Changes to a nanobody designed against a TOBE domain-containing protein

The target was a TOBE domain-containing protein from Hyphomicrobiales.

Target sequence: MGEANFLPAKVSRTAGDEAEVETALGRAVLPAAAFVSGSPVDGQAVTLCIRPEHFRSAQADEPTVSLGRGRITGSAFFGTHHRCHVAADGMVLTAHLPQTETPDVGAELDLRLTADSIVVLQDGAGV

Starting nanobody, numbered sequentially along the chain: EVQLVESGGGLVQPGGSLRLSCAASGRTSTIQQLGWFRQAPGQEREFVALILWNHDITDYSDSAKGRFTISRDNAKNTVYLQMNSLKPEDTGVYFCAAYSVGDRVDLYWGQGTQVTVSS

All structures and effects on binding described here were computed predictions, and none was measured.

Step 1 changed the binder's H to M at position 55 in CDR2 and V to Y at position 101 in CDR3. H55 had hydrogen-bonded to the backbone of target Q122, and V101 had rested against target K10 and A45. In this variant, the predicted interaction was greatly weakened relative to the starting design. The binder could not be placed reliably. Methionine cannot donate histidine's hydrogen bond and tyrosine may have been too bulky, but the two effects could not be separated.

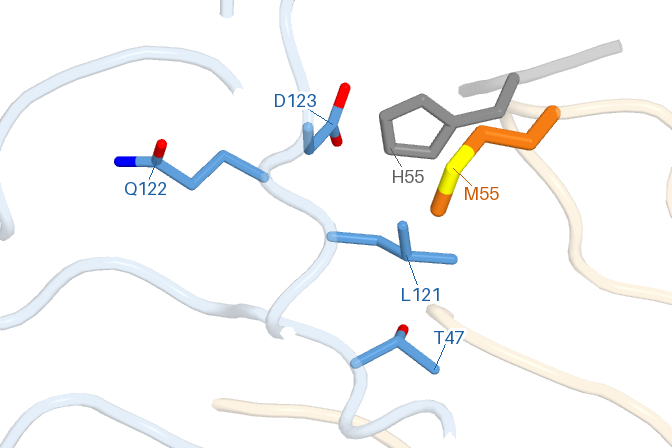
H to M at binder position 55 near target T47, L121, Q122 and D123, with the old side chain gray, the new one orange and target residues blue. Each close-up shows one of several predicted models, with close polar atoms joined by dashes; only those that persist from model to model count as bonds in the text.

Step 2 changed Q to E at position 32 and Q to R at position 33, both in CDR1. Both glutamines had touched target P8; Q32 had also hydrogen-bonded to target T47 and the V46 backbone, and Q33 to the F6 backbone. The predicted effect was strongly unfavorable for binding. No dependable binding geometry emerged, perhaps because charged side chains suited this largely uncharged patch poorly.

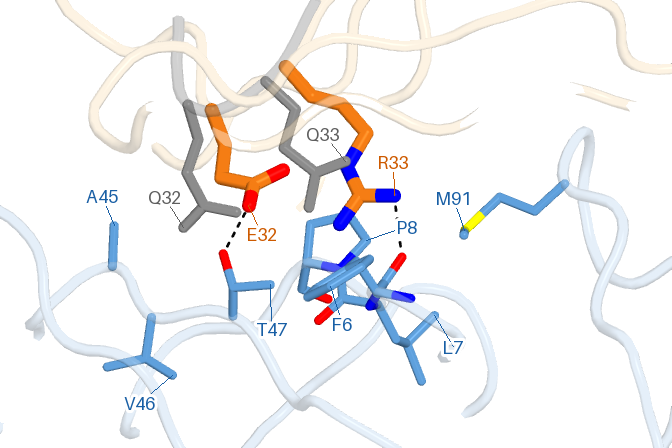
Q to E at position 32 and Q to R at position 33, with target F6, P8, V46 and T47.

Step 3 changed Q to V at position 32, replacing the glutamine that met target P8, V46 and T47. With valine introduced, predicted affinity rose sharply, and the variant became the working design. V32 lay against target D123, and binder H55 gained a hydrogen bond to the same aspartate. A compact nonpolar residue may have let the loops settle more favorably, outweighing the loss of glutamine's hydrogen bonds.

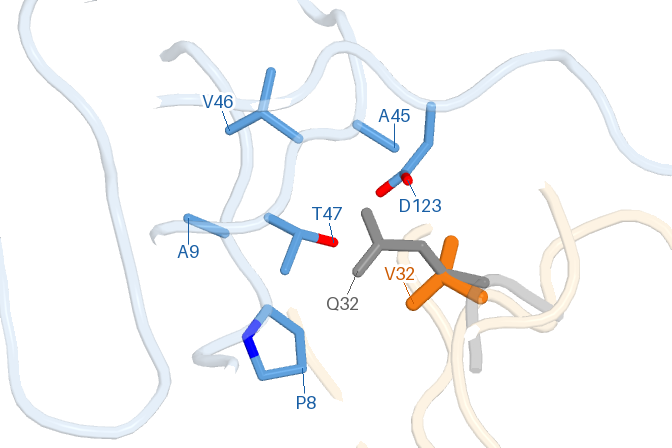
Q to V at position 32, with target P8, V46, T47 and D123.

Step 4 changed Y to S at position 99 and G to N at position 102, both in CDR3. Y99 had contacted target P8 and M91, and the G102 backbone had hydrogen-bonded to target K10. In predicted binding, the working design held a large advantage. The variant's placement was uncertain. Serine offered little nonpolar surface and asparagine may have constrained the loop, so either could have been responsible.

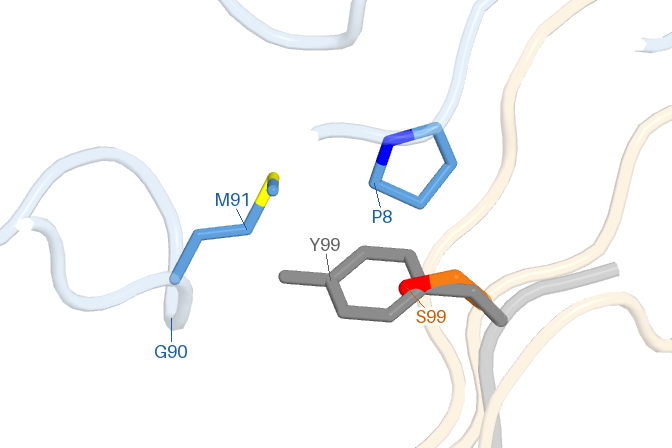
Y to S at position 99, with target P8, G90 and M91.

Step 5 changed V to A at position 101, where valine had touched target K10 and A45. Incorporating alanine was predicted to reduce affinity greatly. A101 kept only the A45 contact, probably because a single methyl group could not reach the lysine.

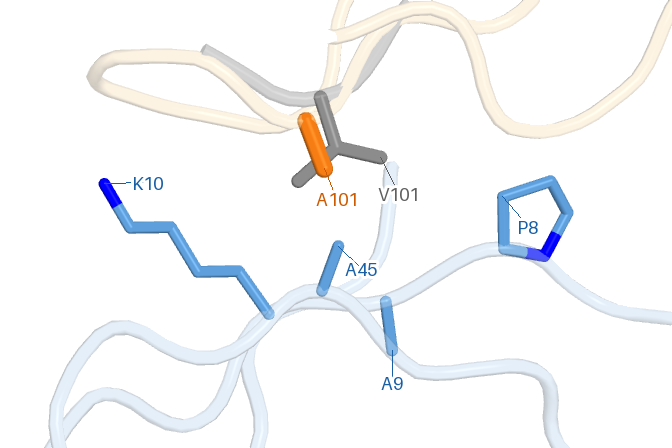
V to A at position 101, with target K10 and A45.

Step 6 changed I to L at position 31, a CDR1 site with no lasting target contact. In this variant, the predicted interaction was strengthened, and it became the working design. L31 also stayed off the target, and a backbone hydrogen bond from binder D103 to target K10 disappeared. The contacts did not explain the gain.

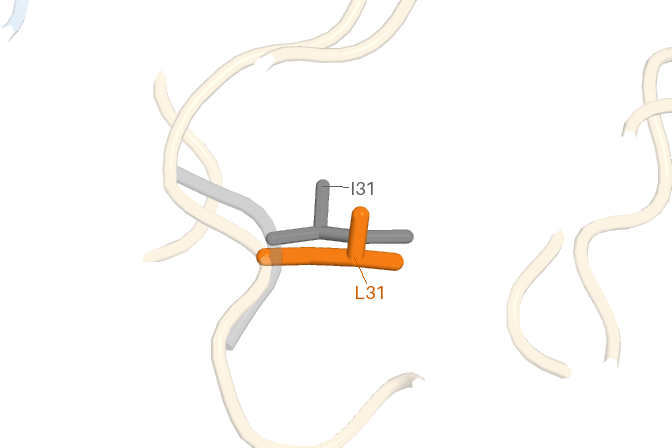
I to L at position 31, with no target residue close enough to draw.

Step 7 changed V to A at position 101 in the new working design, where valine still touched target K10 and A45. The predicted effect was unfavorable for binding. A101 again met only A45, while binder Q33 gained contact with target P8 and binder D59 lost target F6. The repeated loss at K10 suggested that valine's size mattered.

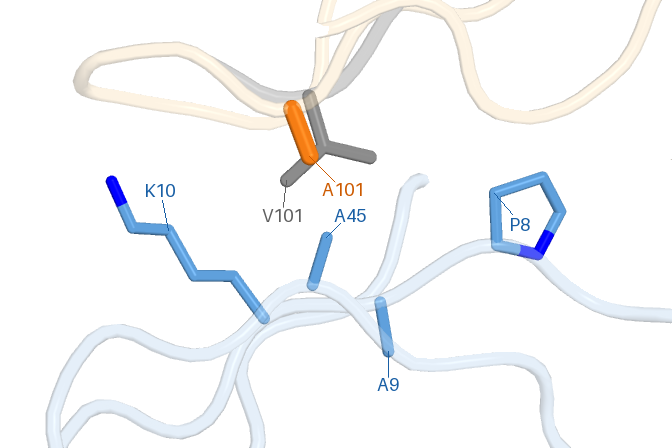
V to A at position 101, with target P8, A9, K10 and A45.

Step 8 changed N to Y at position 54 and D to S at position 59, both in CDR2. N54 had touched target D123 and hydrogen-bonded to its backbone, and D59 had rested on target F6. With both changes introduced, predicted affinity rose, and both entered the working design. Y54 extended across target D123, G124 and A125, whereas S59 only grazed target A4 and F6. A broad ring plausibly suited this loop, whose small residues leave the backbone accessible, although neither change was tested alone.

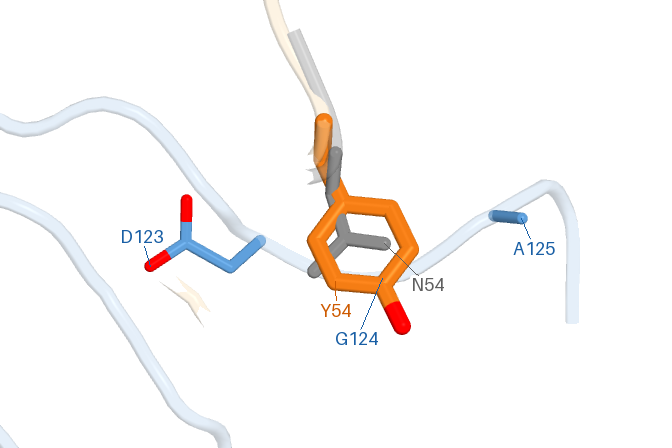
N to Y at position 54, with target D123, G124 and A125.

Step 9 changed V to S at position 101, replacing the valine beside target K10 and A45. The predicted advantage went to the working design. S101 touched only A45, and binder V105 lost contact with target T23. Like alanine, serine was probably too short to cover the nonpolar stem of the lysine.

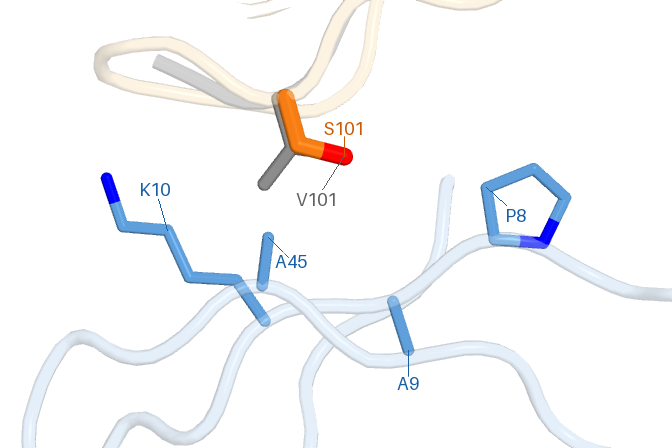
V to S at position 101, with target K10 and A45.

Step 10 changed T to S at position 30 in CDR1, where threonine had no persistent target contact. Incorporating serine was predicted to leave affinity about the same, and the change was not kept. S30 made no lasting contact either, so the missing methyl group presumably mattered little.

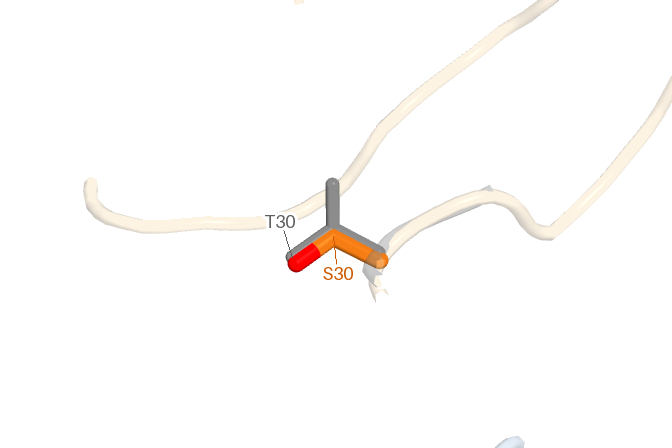
T to S at position 30, with no target residue near enough to show.

Step 11 changed Y to L at position 99, where the ring had touched target P8 and M91. In this variant, the predicted interaction was greatly weakened. L99 retained P8 but not M91. Binder V32, L52 and V105 also lost contact with target P8, T47 and A9, respectively. The shorter, branched side chain apparently failed to span the site and may have unsettled the wider interface.

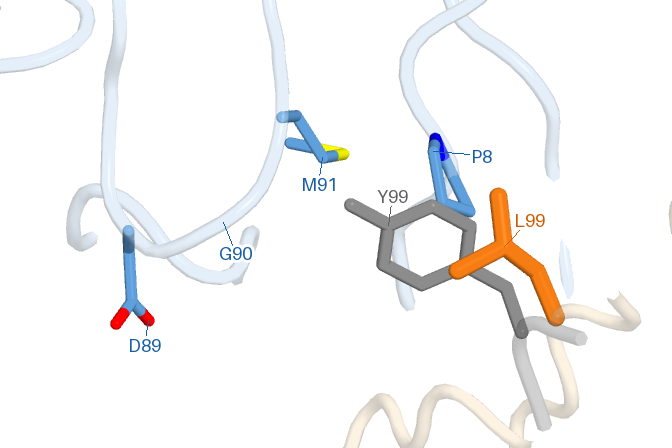
Y to L at position 99, with target P8 and M91.

Step 12 changed S to D at position 59 and V to L at position 105 in CDR3. S59 had brushed target A4 and F6, and V105 had touched target P8, A9 and T23. The predicted effect was unfavorable for binding. D59 rested on F6, and L105 kept P8 and T23 but lost A9. Binder V32 and L107 lost target P8 and G90, respectively. Leucine may have fitted less snugly, though the restored aspartate could also have contributed.

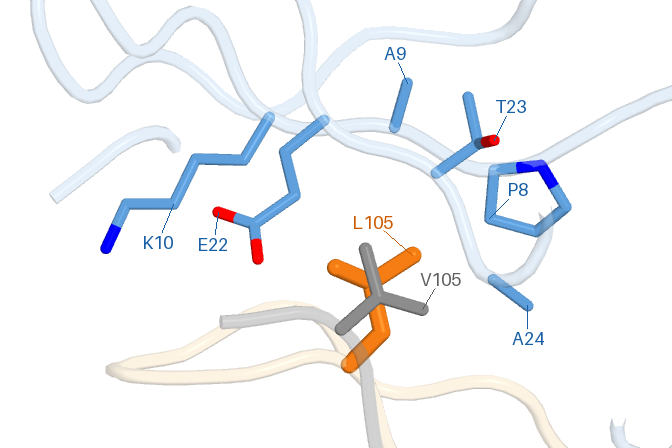
V to L at position 105, with target P8, A9 and T23.

Step 13 changed V to R at position 32 and Y to N at position 54. V32 had touched target P8 and D123, and Y54 had covered target D123 to A125. With the pair introduced, predicted affinity fell steeply. R32 left P8, touched target A45 and formed a salt bridge with D123, which N54 scarcely reached. Binder H55 lost its bond to the target Q122 backbone, while binder Q33 and F47 gained target P8 and V92, respectively. The salt bridge apparently did not compensate for the lost contacts.

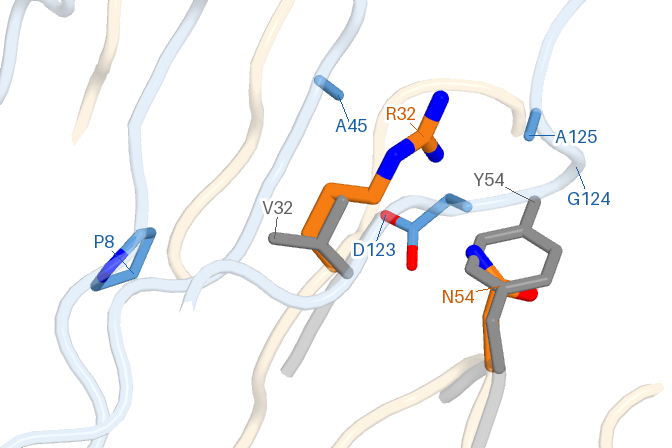
V to R at position 32 and Y to N at position 54, with target P8, A45, D123, G124 and A125.

Step 14 changed Y to N at position 54 and V to A at position 101, replacing residues that met target D123 to A125 and target K10 and A45, respectively. Predicted binding favored the working design. N54 touched only D123, and A101 only A45. Binder V32 lost target P8 as binder Q33 gained it, and binder V105 lost target T23. Reduced coverage at both sites was a likely cause.

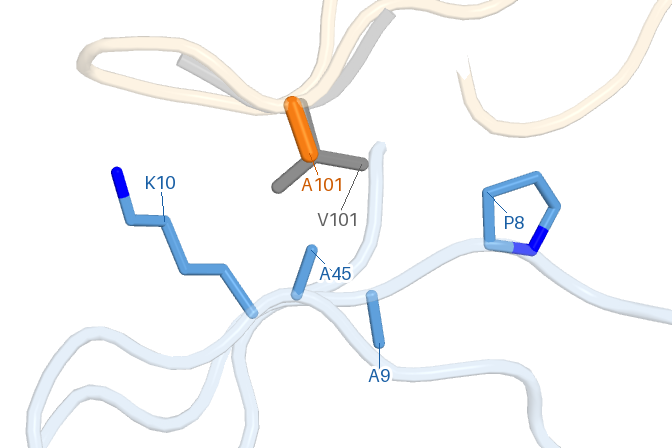
V to A at position 101, with target K10 and A45.

Step 15 changed Y to N at position 54 and T to I at position 58 in CDR2. Y54 had lain along target D123 to A125, while T58 had no regular target contact. Incorporating both was predicted to reduce affinity greatly. N54 met only D123, I58 stayed off the target, and binder Q33 again replaced V32 against target P8. Every variant that restored N54 fared worse, which suggested a role for the ring, but each carried a second change.

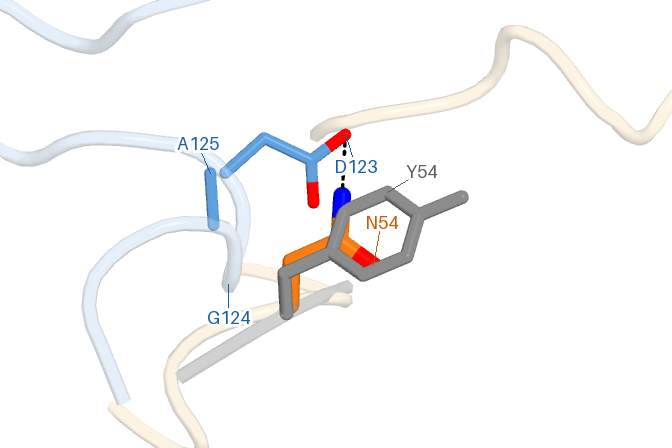
Y to N at position 54, with target D123, G124 and A125.

Step 16 changed Y to Q at position 99, replacing the ring against target P8 and M91. In this variant, the predicted interaction was roughly preserved, and the working design was retained. Q99 touched both residues, and binder Q33 gained contact with P8. Since glutamine was tolerated and leucine was not, reaching M91 seemed more important than aromatic or hydrophobic character.

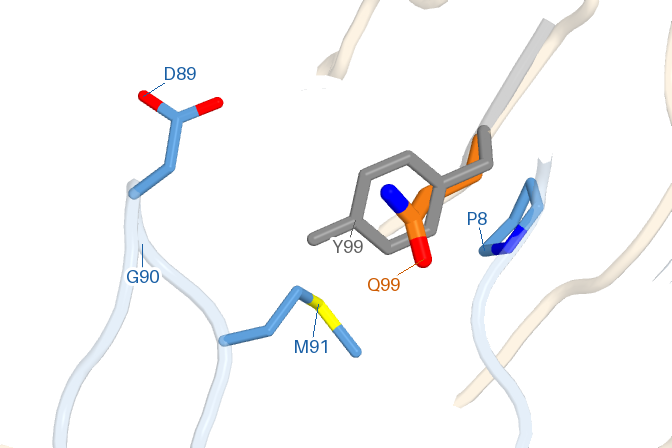
Y to Q at position 99, with target P8 and M91.

The best design was that of step 8, carrying I to L at position 31, Q to V at position 32, N to Y at position 54 and D to S at position 59. Its interface was modelled confidently, and its predicted binding was far better than at the start.

Final sequence: EVQLVESGGGLVQPGGSLRLSCAASGRTSTLVQLGWFRQAPGQEREFVALILWYHDITSYSDSAKGRFTISRDNAKNTVYLQMNSLKPEDTGVYFCAAYSVGDRVDLYWGQGTQVTVSS

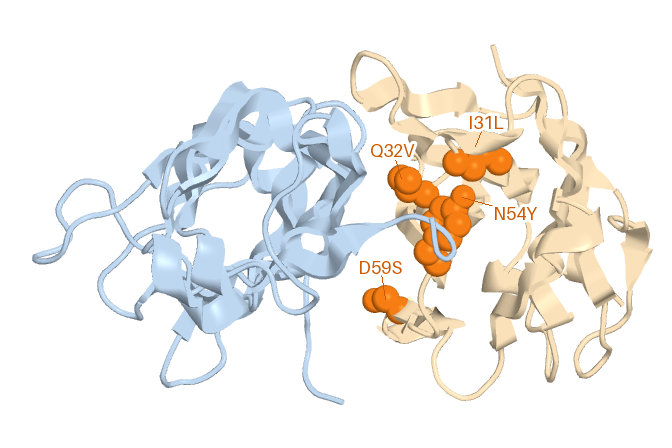
The final complex, with the target pale blue, the binder pale orange and side chains that differ from the start shown as orange spheres.

Overall, the predictions favored close coverage of the target surface around F6, P8, K10, M91 and D123. In the binder, this meant a compact nonpolar residue at position 32, valine at 101 against target K10 and A45, and a side chain at 99 long enough to span target P8 and M91, either tyrosine or glutamine. Leucine at 31 was favored for unclear reasons. Tyrosine at 54 over the target's D123 to A125 loop and valine at 105 were supported only by paired changes.

The favored design also retained hydrogen bonds from binder Q33, H55 and G102 to target F6, Q122 and D123, and K10, respectively. Binder L52 and I57 covered target F6, binder L107 met target G90, and binder D62 formed a salt bridge with target R83, though none of these residues was varied alone. The predictions argued against alanine or serine at 101, leucine at 99 and, less certainly, charged residues at 32 and 33, even where a new salt bridge formed.